Mutating a nanobody against FtsE

The target is FtsE, a cell division ATP-binding protein from Pseudomonadota: MIQFKNVSLKYGTHAALKGVNFQLPRGSFTLLEGHSGAGKSSILRLLATFEQPSSGDILLGKSSIARLNRRERAHYRRSVGYTGMDVQLLQNSTCFDNVALPLRVVGLSESDIQSRVKAALARVGLSHTDRMLPSELSGGQQLRLQIARAVVNRPALVLADEPTAQLDDESAARVVGLLEEFNQAGVTVIVATHEAHRFNRITHRLKLGEGAVLPAPADLTHGGERETGVQTFSKDFLNKAYGA

The starting binder is a nanobody of 125 residues: QVQLQESGGGLVQPGGSLRLSCAASGFTLRTYSMSWVRQAPGEGREWVSYILAFDGGTYYADSVKGRFTIARDNVKNTLYLLMDSLKSDDTAVYYCARHPGGWLPWGDDDPGVVWGQGTQVTVSS

Co-folded model of the target and the binder:
Amino acid sequence: MIQFKNVSLKYGTHAALKGVNFQLPRGSFTLLEGHSGAGKSSILRLLATFEQPSSGDILLGKSSIARLNRRERAHYRRSVGYTGMDVQLLQNSTCFDNVALPLRVVGLSESDIQSRVKAALARVGLSHTDRMLPSELSGGQQLRLQIARAVVNRPALVLADEPTAQLDDESAARVVGLLEEFNQAGVTVIVATHEAHRFNRITHRLKLGEGAVLPAPADLTHGGERETGVQTFSKDFLNKAYGA
Amino acid sequence: QVQLQESGGGLVQPGGSLRLSCAASGFTLRTYSMSWVRQAPGEGREWVSYILAFDGGTYYADSVKGRFTIARDNVKNTLYLLMDSLKSDDTAVYYCARHPGGWLPWGDDDPGVVWGQGTQVTVSS
């Protein structure tokens, strides 16, 4: 259960979020909808702990993430996959090294890193790119590389900021399909988008305007958890979702 | 140094209950995903239960759902497995495991998993 309790976020005099309240269940697939500047990216940055709220609290279950110290935030972010402007590709590192980075942080052996990175690249359709630089990829391929990096360490939460923007229909459909597959494996997925029509297998929608949640039916009325792939974990099931 | 120490196992009759404990030292329990895994004689390791880092979301194998409860006590830095309605099929060595970061559980072949030494649970009449 993700909970925002009266959350505000200010940058100087600009209020990016204005007393936001909502709840999202584990294993949900949620769209944050609204125009540019509505507060979508601010919600994702708060959940990724790239920002701290100016006021209010953010809970995962019974645990606050708004009050984590620096060390605790670093540990928390190991459970979070993020794509967006706050974590860009390293342009002077290979595609392999970009995807390997989260695994090096947790201290895996080089043999395990090679196996997992190759599987993650294959999962996103980039099997032959491991020695290439990100600048040698198309925009759609660079986004799929970001997804591979975001999910290579098998996070419980995936945050995607405008993952279909600037993509043609086929590339966007592939990205949507990947996010749906991770959600079906039990991952909580939250997408900030102005292209809601591209997403057909979602469980929740939050509409934002001017830093506030607009009055609309909250999808928190999806009672009890749906079949999101969380009932039984197995090596084969999760390997199918994440590779390796 | 990171250590996990299980306790609370023993002999119990079918239908009985036990509480297993896993005392964690050298790290903050709440910041890691944790699991219980069991191994019956001559068998591979079987995932039993899982609790997510920070969130505290819980997951159970179908074989134990409704009978077992995973819980953590962040003050005592201890993980628990509350086992009710025990069956002979539950006879195994039970291990607690710490997963790297917030990774979803796969069982015993995940890289970077820290294992305890195990505690024996025997269910027999």

The site combines several patches of FtsE. The nanobody's CDR1 meets target E72 and H75 on a helix, while CDR2 lies against R26, L60, L68 and Y76. CDR3 runs along the target loop from N153 to A156 and reaches L108 and R116, and the framework rests on target T232 and F233. Numbering is sequential along each chain, with no antibody scheme. However plausible they look, the structures and binding effects here are all computed, and none is measured. Each candidate is made from the best design so far, called the parent.

The first candidate carries G57→D in CDR2, where the glycine only grazes target R26. It is a much poorer predicted binder, and the parent stays. The variant cannot be placed reliably on the target, so no contacts explain the loss. A nearby arginine is evidently no guarantee that an acid will suit a position.

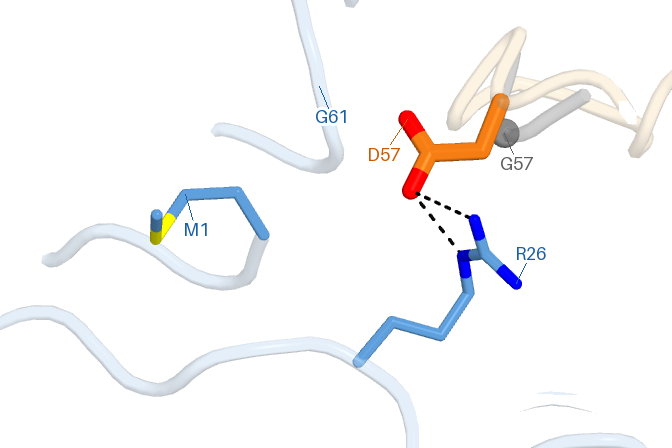
G57→D beside target M1, R26 and G61, with the old side chain gray, the new one orange and target residues blue. In every panel, a dashed line is a polar contact in that particular model; some don't hold up in repeat predictions, and the text doesn't count them.

Next is G102→Y in CDR3, at a glycine that brushes target S79 and A156. This is expected to enhance affinity, and it becomes the parent. The tyrosine lies against target L60, Y76 and A156, and its backbone hydrogen bonds to S79 and the A156 backbone. Elsewhere, binder T31 picks up target E72, while binder D55 loses a hydrogen bond to the target G61 backbone. The ring probably helps by covering nonpolar surface that glycine leaves open.

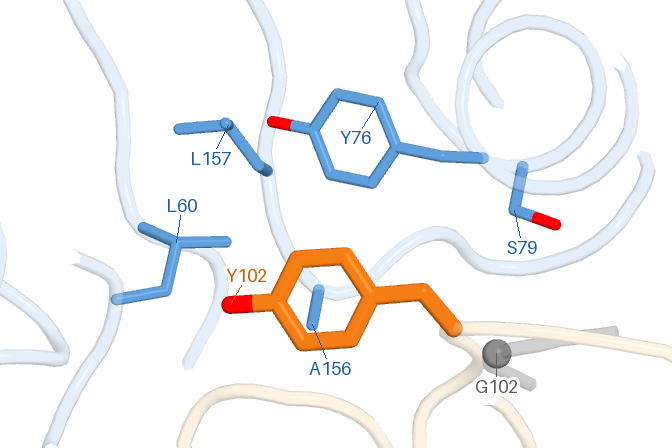
G102→Y with target L60, Y76, S79 and A156.

Four CDR3 mutations then come together: H99→Q, P100→V, L104→G and G107→K. In the parent, H99 and G107 have no lasting contact, and P100 skims target H75 and S79. L104 rests on target A156 and V187 and pairs its backbone with that of R154. The candidate comes out far ahead in the prediction, and all four mutations are carried forward.

The binder shifts on the target. V100 now meets target L108 and Q99 just reaches R154, while G104 and K107 have no steady partner. Binder T31 moves from target E72 to H75, and binder D55 gains packing against L60. Binder Y102 gains target R78 but gives up L60 and its hydrogen bond to S79. Removing a proline and relocating a glycine may let the loop settle into a better shape, though no single mutation can take the credit.

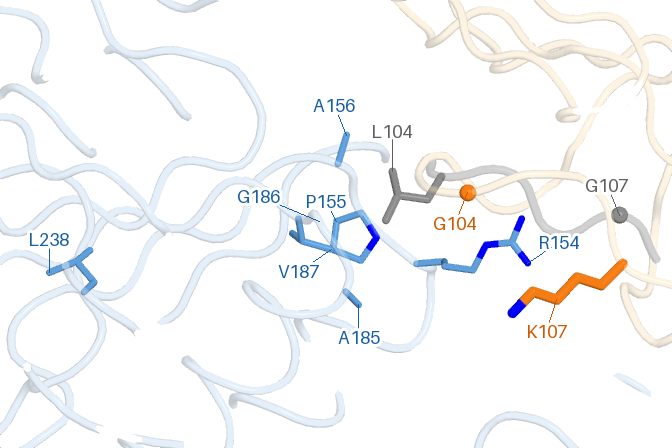
L104→G and G107→K with target R154, A156, V187 and L238.

In CDR2, D55→T replaces an aspartate that forms a salt bridge with target R26, lies against R26 and L60, and hydrogen bonds to the M1 backbone. It is expected to hurt badly and is dropped. No dependable bound arrangement emerges. Threonine is neutral and branches near the backbone, so it probably replaces neither the charge pairing nor the fit of the aspartate.

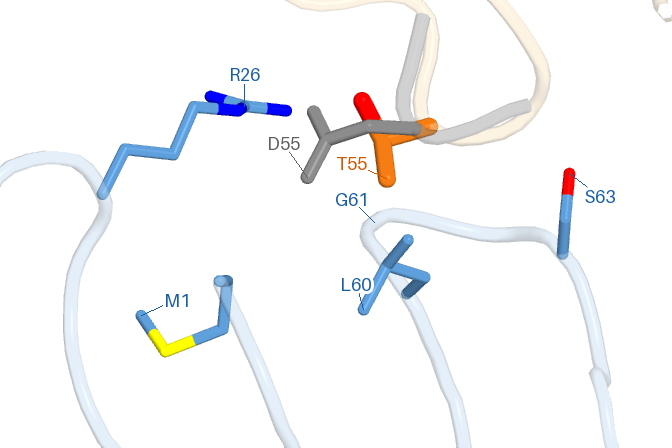
D55→T, laid onto the parent's pose, near target M1, R26 and L60.

Next door, F54→M changes a ring that sits against target L68, H75 and Y76, with a hydrogen bond from its backbone to S63. This is expected to reduce affinity sharply, so F54 stays. Methionine keeps the hydrogen bond, still touches L68 and Y76, and reaches L60 in place of H75. Such similar contacts hardly explain so large a loss, but a rigid, flat ring may fill this patch better than a flexible chain.

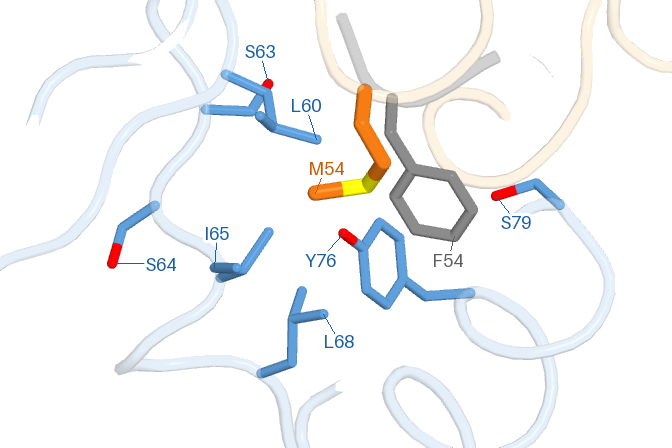
F54→M among target L60, S63, L68 and Y76.

D55→N puts an amide in place of the carboxylate that engages target R26 and the M1 backbone. The candidate falls far behind in the prediction and is set aside. It has no convincing placement on the target. Because asparagine is so close to aspartate in size and shape, the negative charge is the likeliest thing missing.

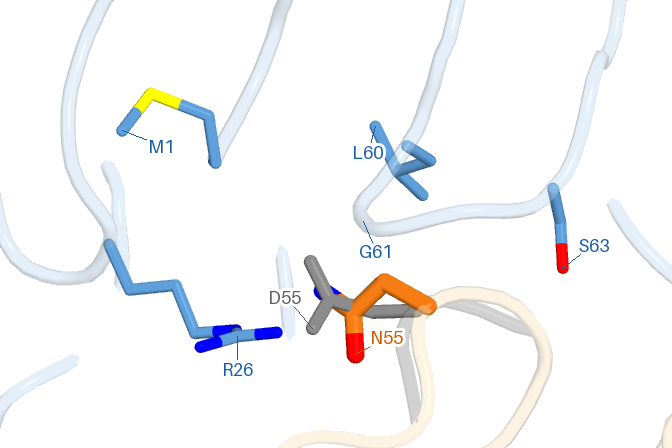
D55→N, laid onto the parent's pose, with target M1, R26 and L60.

Y50→F removes the hydroxyl from a CDR2 tyrosine that has no consistent contact with the target. It is expected to help, and this candidate takes over as parent. F50 settles against target F233, as does binder Y59, while binder Y102 loses touch with target P155. Without a polar group to accommodate, the ring can presumably join the aromatic cluster around F233 more easily.

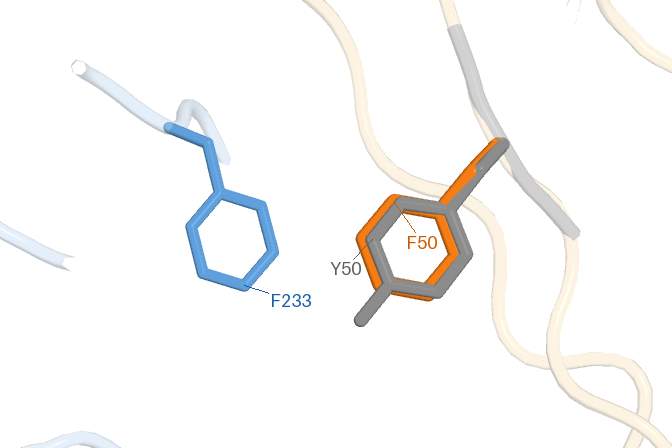
Y50→F beside target F233, with the earlier binder laid onto the new pose.

Y102→G restores the original glycine. At this stage the tyrosine leans on target R78 and S79 and shares a backbone hydrogen bond with R154. The reversion is a far poorer predicted binder, so the tyrosine is kept. Glycine preserves the backbone bond but loses the packing. This suggests that the side chain still matters in the shifted pose, even though its neighbours have changed.

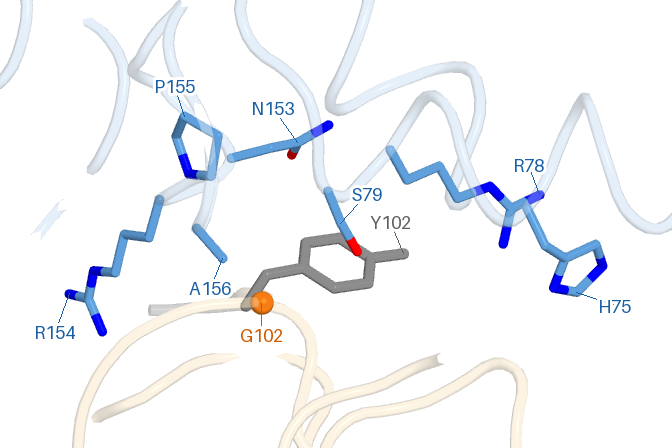
Y102→G with target R78, S79 and R154.

Back in CDR2, F54→N puts a small polar side chain in place of the ring that covers target L68, H75 and Y76. It is expected to hurt severely, and the parent is unchanged. The modelling settles on no reliable complex, so there are no new contacts to read. Taken with the methionine result, this suggests that the patch calls for a broad, nonpolar ring.

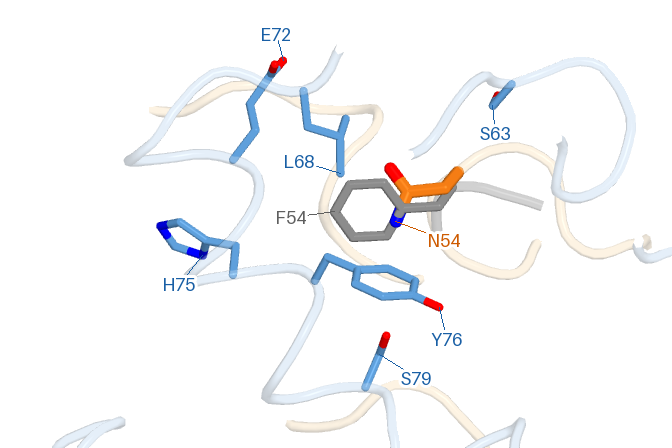
F54→N, laid onto the parent's pose, near target S63, L68, H75 and Y76.

In CDR3, G101→I adds a branched side chain where the glycine lightly touches target N153 and R154. It comes out behind in the prediction and is not kept. Isoleucine does press against both residues, but binder V100 moves from target L108 to V106. The added contact may come at the cost of a loop conformation that glycine adopts more readily.

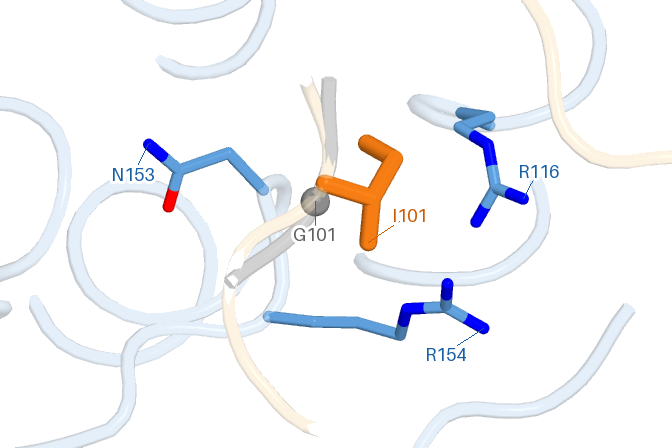
G101→I near target R116, N153 and R154.

V100→W enlarges the adjacent residue, whose packing partner is target L108. The result is a better predicted binder and becomes the parent. Tryptophan keeps L108 and extends to target L103, R116, N153 and R154, and binder Y102 regains target P155. The broad indole seems suited to a patch of leucines and arginines, since it can lie against both aliphatic chains and flat guanidinium groups.

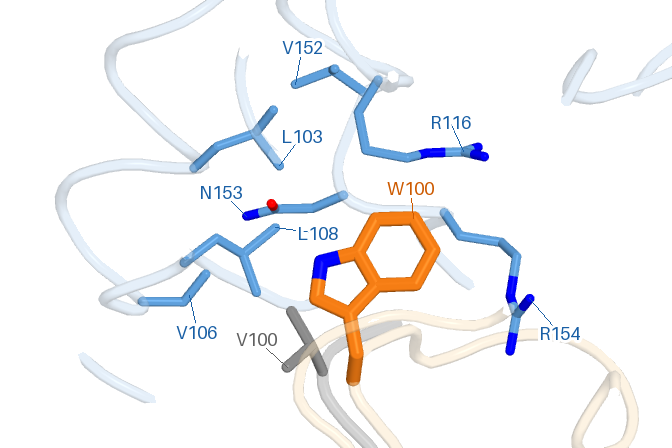
V100→W among target L103, L108, R116, N153 and R154.

Another candidate combines Y32→H, G56→S, G101→S and P111→E across the three CDRs. Three of the old residues make only glancing contact: Y32 with target H75 and R78, G56 with R26, and G101 with N153 and R154. P111 sits against target L108, D112 and R116. The set is expected to reduce affinity greatly, and the parent stands. No trustworthy complex is obtained, and the blame cannot be divided. A glutamate beside target D112 could be repelled, and replacing a proline and two glycines could disturb the loops.

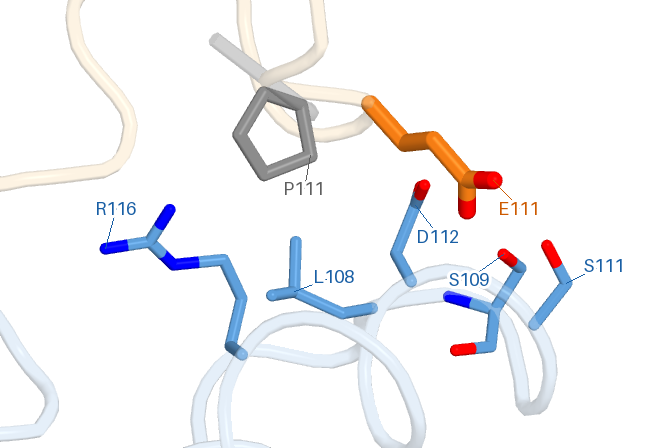
P111→E, laid onto the parent's pose, near target L108, D112 and R116.

D55→Y puts an aromatic ring at the position that pairs with target R26 and contacts L60 and the M1 backbone. It is expected to hurt, and the aspartate remains. Tyrosine keeps a hydrogen bond to that backbone and spreads over target M1, I2, R26 and L60, but the salt bridge is gone. Binder Y59 leaves target F233 and hydrogen bonds to R26, and binder D62 loses its bond to target T232. Extra packing may partly offset the missing charge, which would fit the heavier predicted losses with threonine and asparagine.

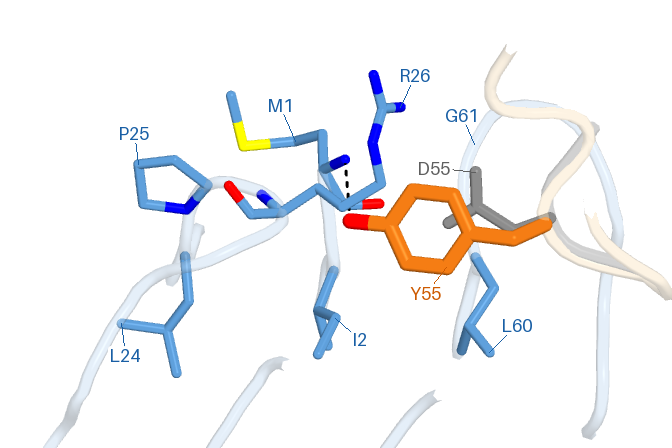
D55→Y with target M1, I2, R26 and L60.

K107→Y changes a CDR3 lysine that by now rests on target L238 and hydrogen bonds to N239, while lying close to the like charge of R154. The candidate is a poorer predicted binder, and the lysine stays. Tyrosine contacts target R154, K235 and L238 but makes no bond to N239, and binder Y102 again loses target P155. Those losses may outweigh any relief of charge repulsion.

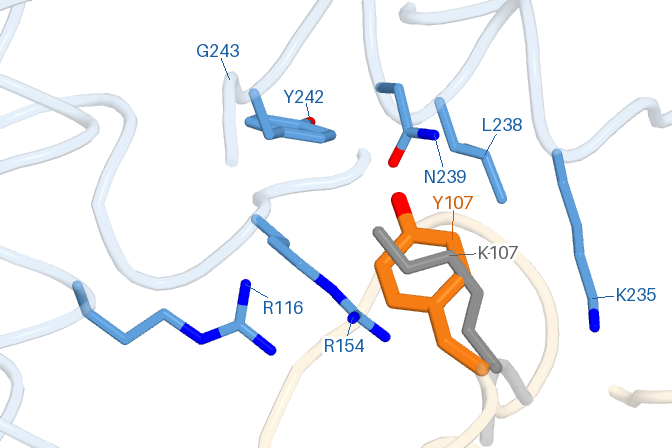
K107→Y near target R154, K235, L238 and N239.

The best design overall is therefore the one that introduces W100. Relative to the start it carries Y50→F, H99→Q, P100→W, G102→Y, L104→G and G107→K, and it is a far better predicted binder with a confidently modelled interface.

Its sequence is: QVQLQESGGGLVQPGGSLRLSCAASGFTLRTYSMSWVRQAPGEGREWVSFILAFDGGTYYADSVKGRFTIARDNVKNTLYLLMDSLKSDDTAVYYCARQWGYWGPWKDDDPGVVWGQGTQVTVSS

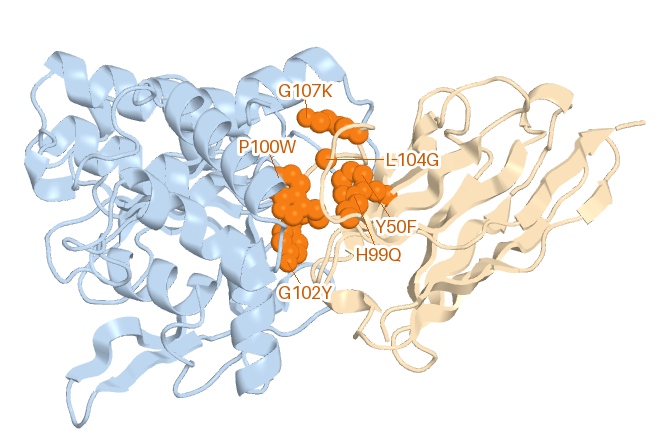
The whole final complex, with the target pale blue, the binder pale orange and the side chains that differ from the start as orange spheres.

Against this face of FtsE, the predictions favor a CDR2 with an aspartate at 55 to pair with target R26 and an aromatic ring at 54 to cover target L68, H75 and Y76. They prefer phenylalanine to tyrosine at 50, where it joins binder W47, Y59, W103 and P105 around target F233. In CDR3 they favor large aromatics at 100, for the patch around target L103, L108 and R116, and at 102, against target R78 and S79. The backbones of binder Y102 and W103 hold target R154, and salt bridges link binder R30 to target E72 and binder D110 to R154, although R30, W103 and D110 are never varied.

The predictions argue against neutral residues at binder position 55, losing the ring at 54 or 102, an aspartate at 57, bulk at 101, and trading the lysine at 107 for tyrosine. Added packing tends to be favored where it fills unused space, and disfavored where it costs a salt bridge or hydrogen bond that is already in place.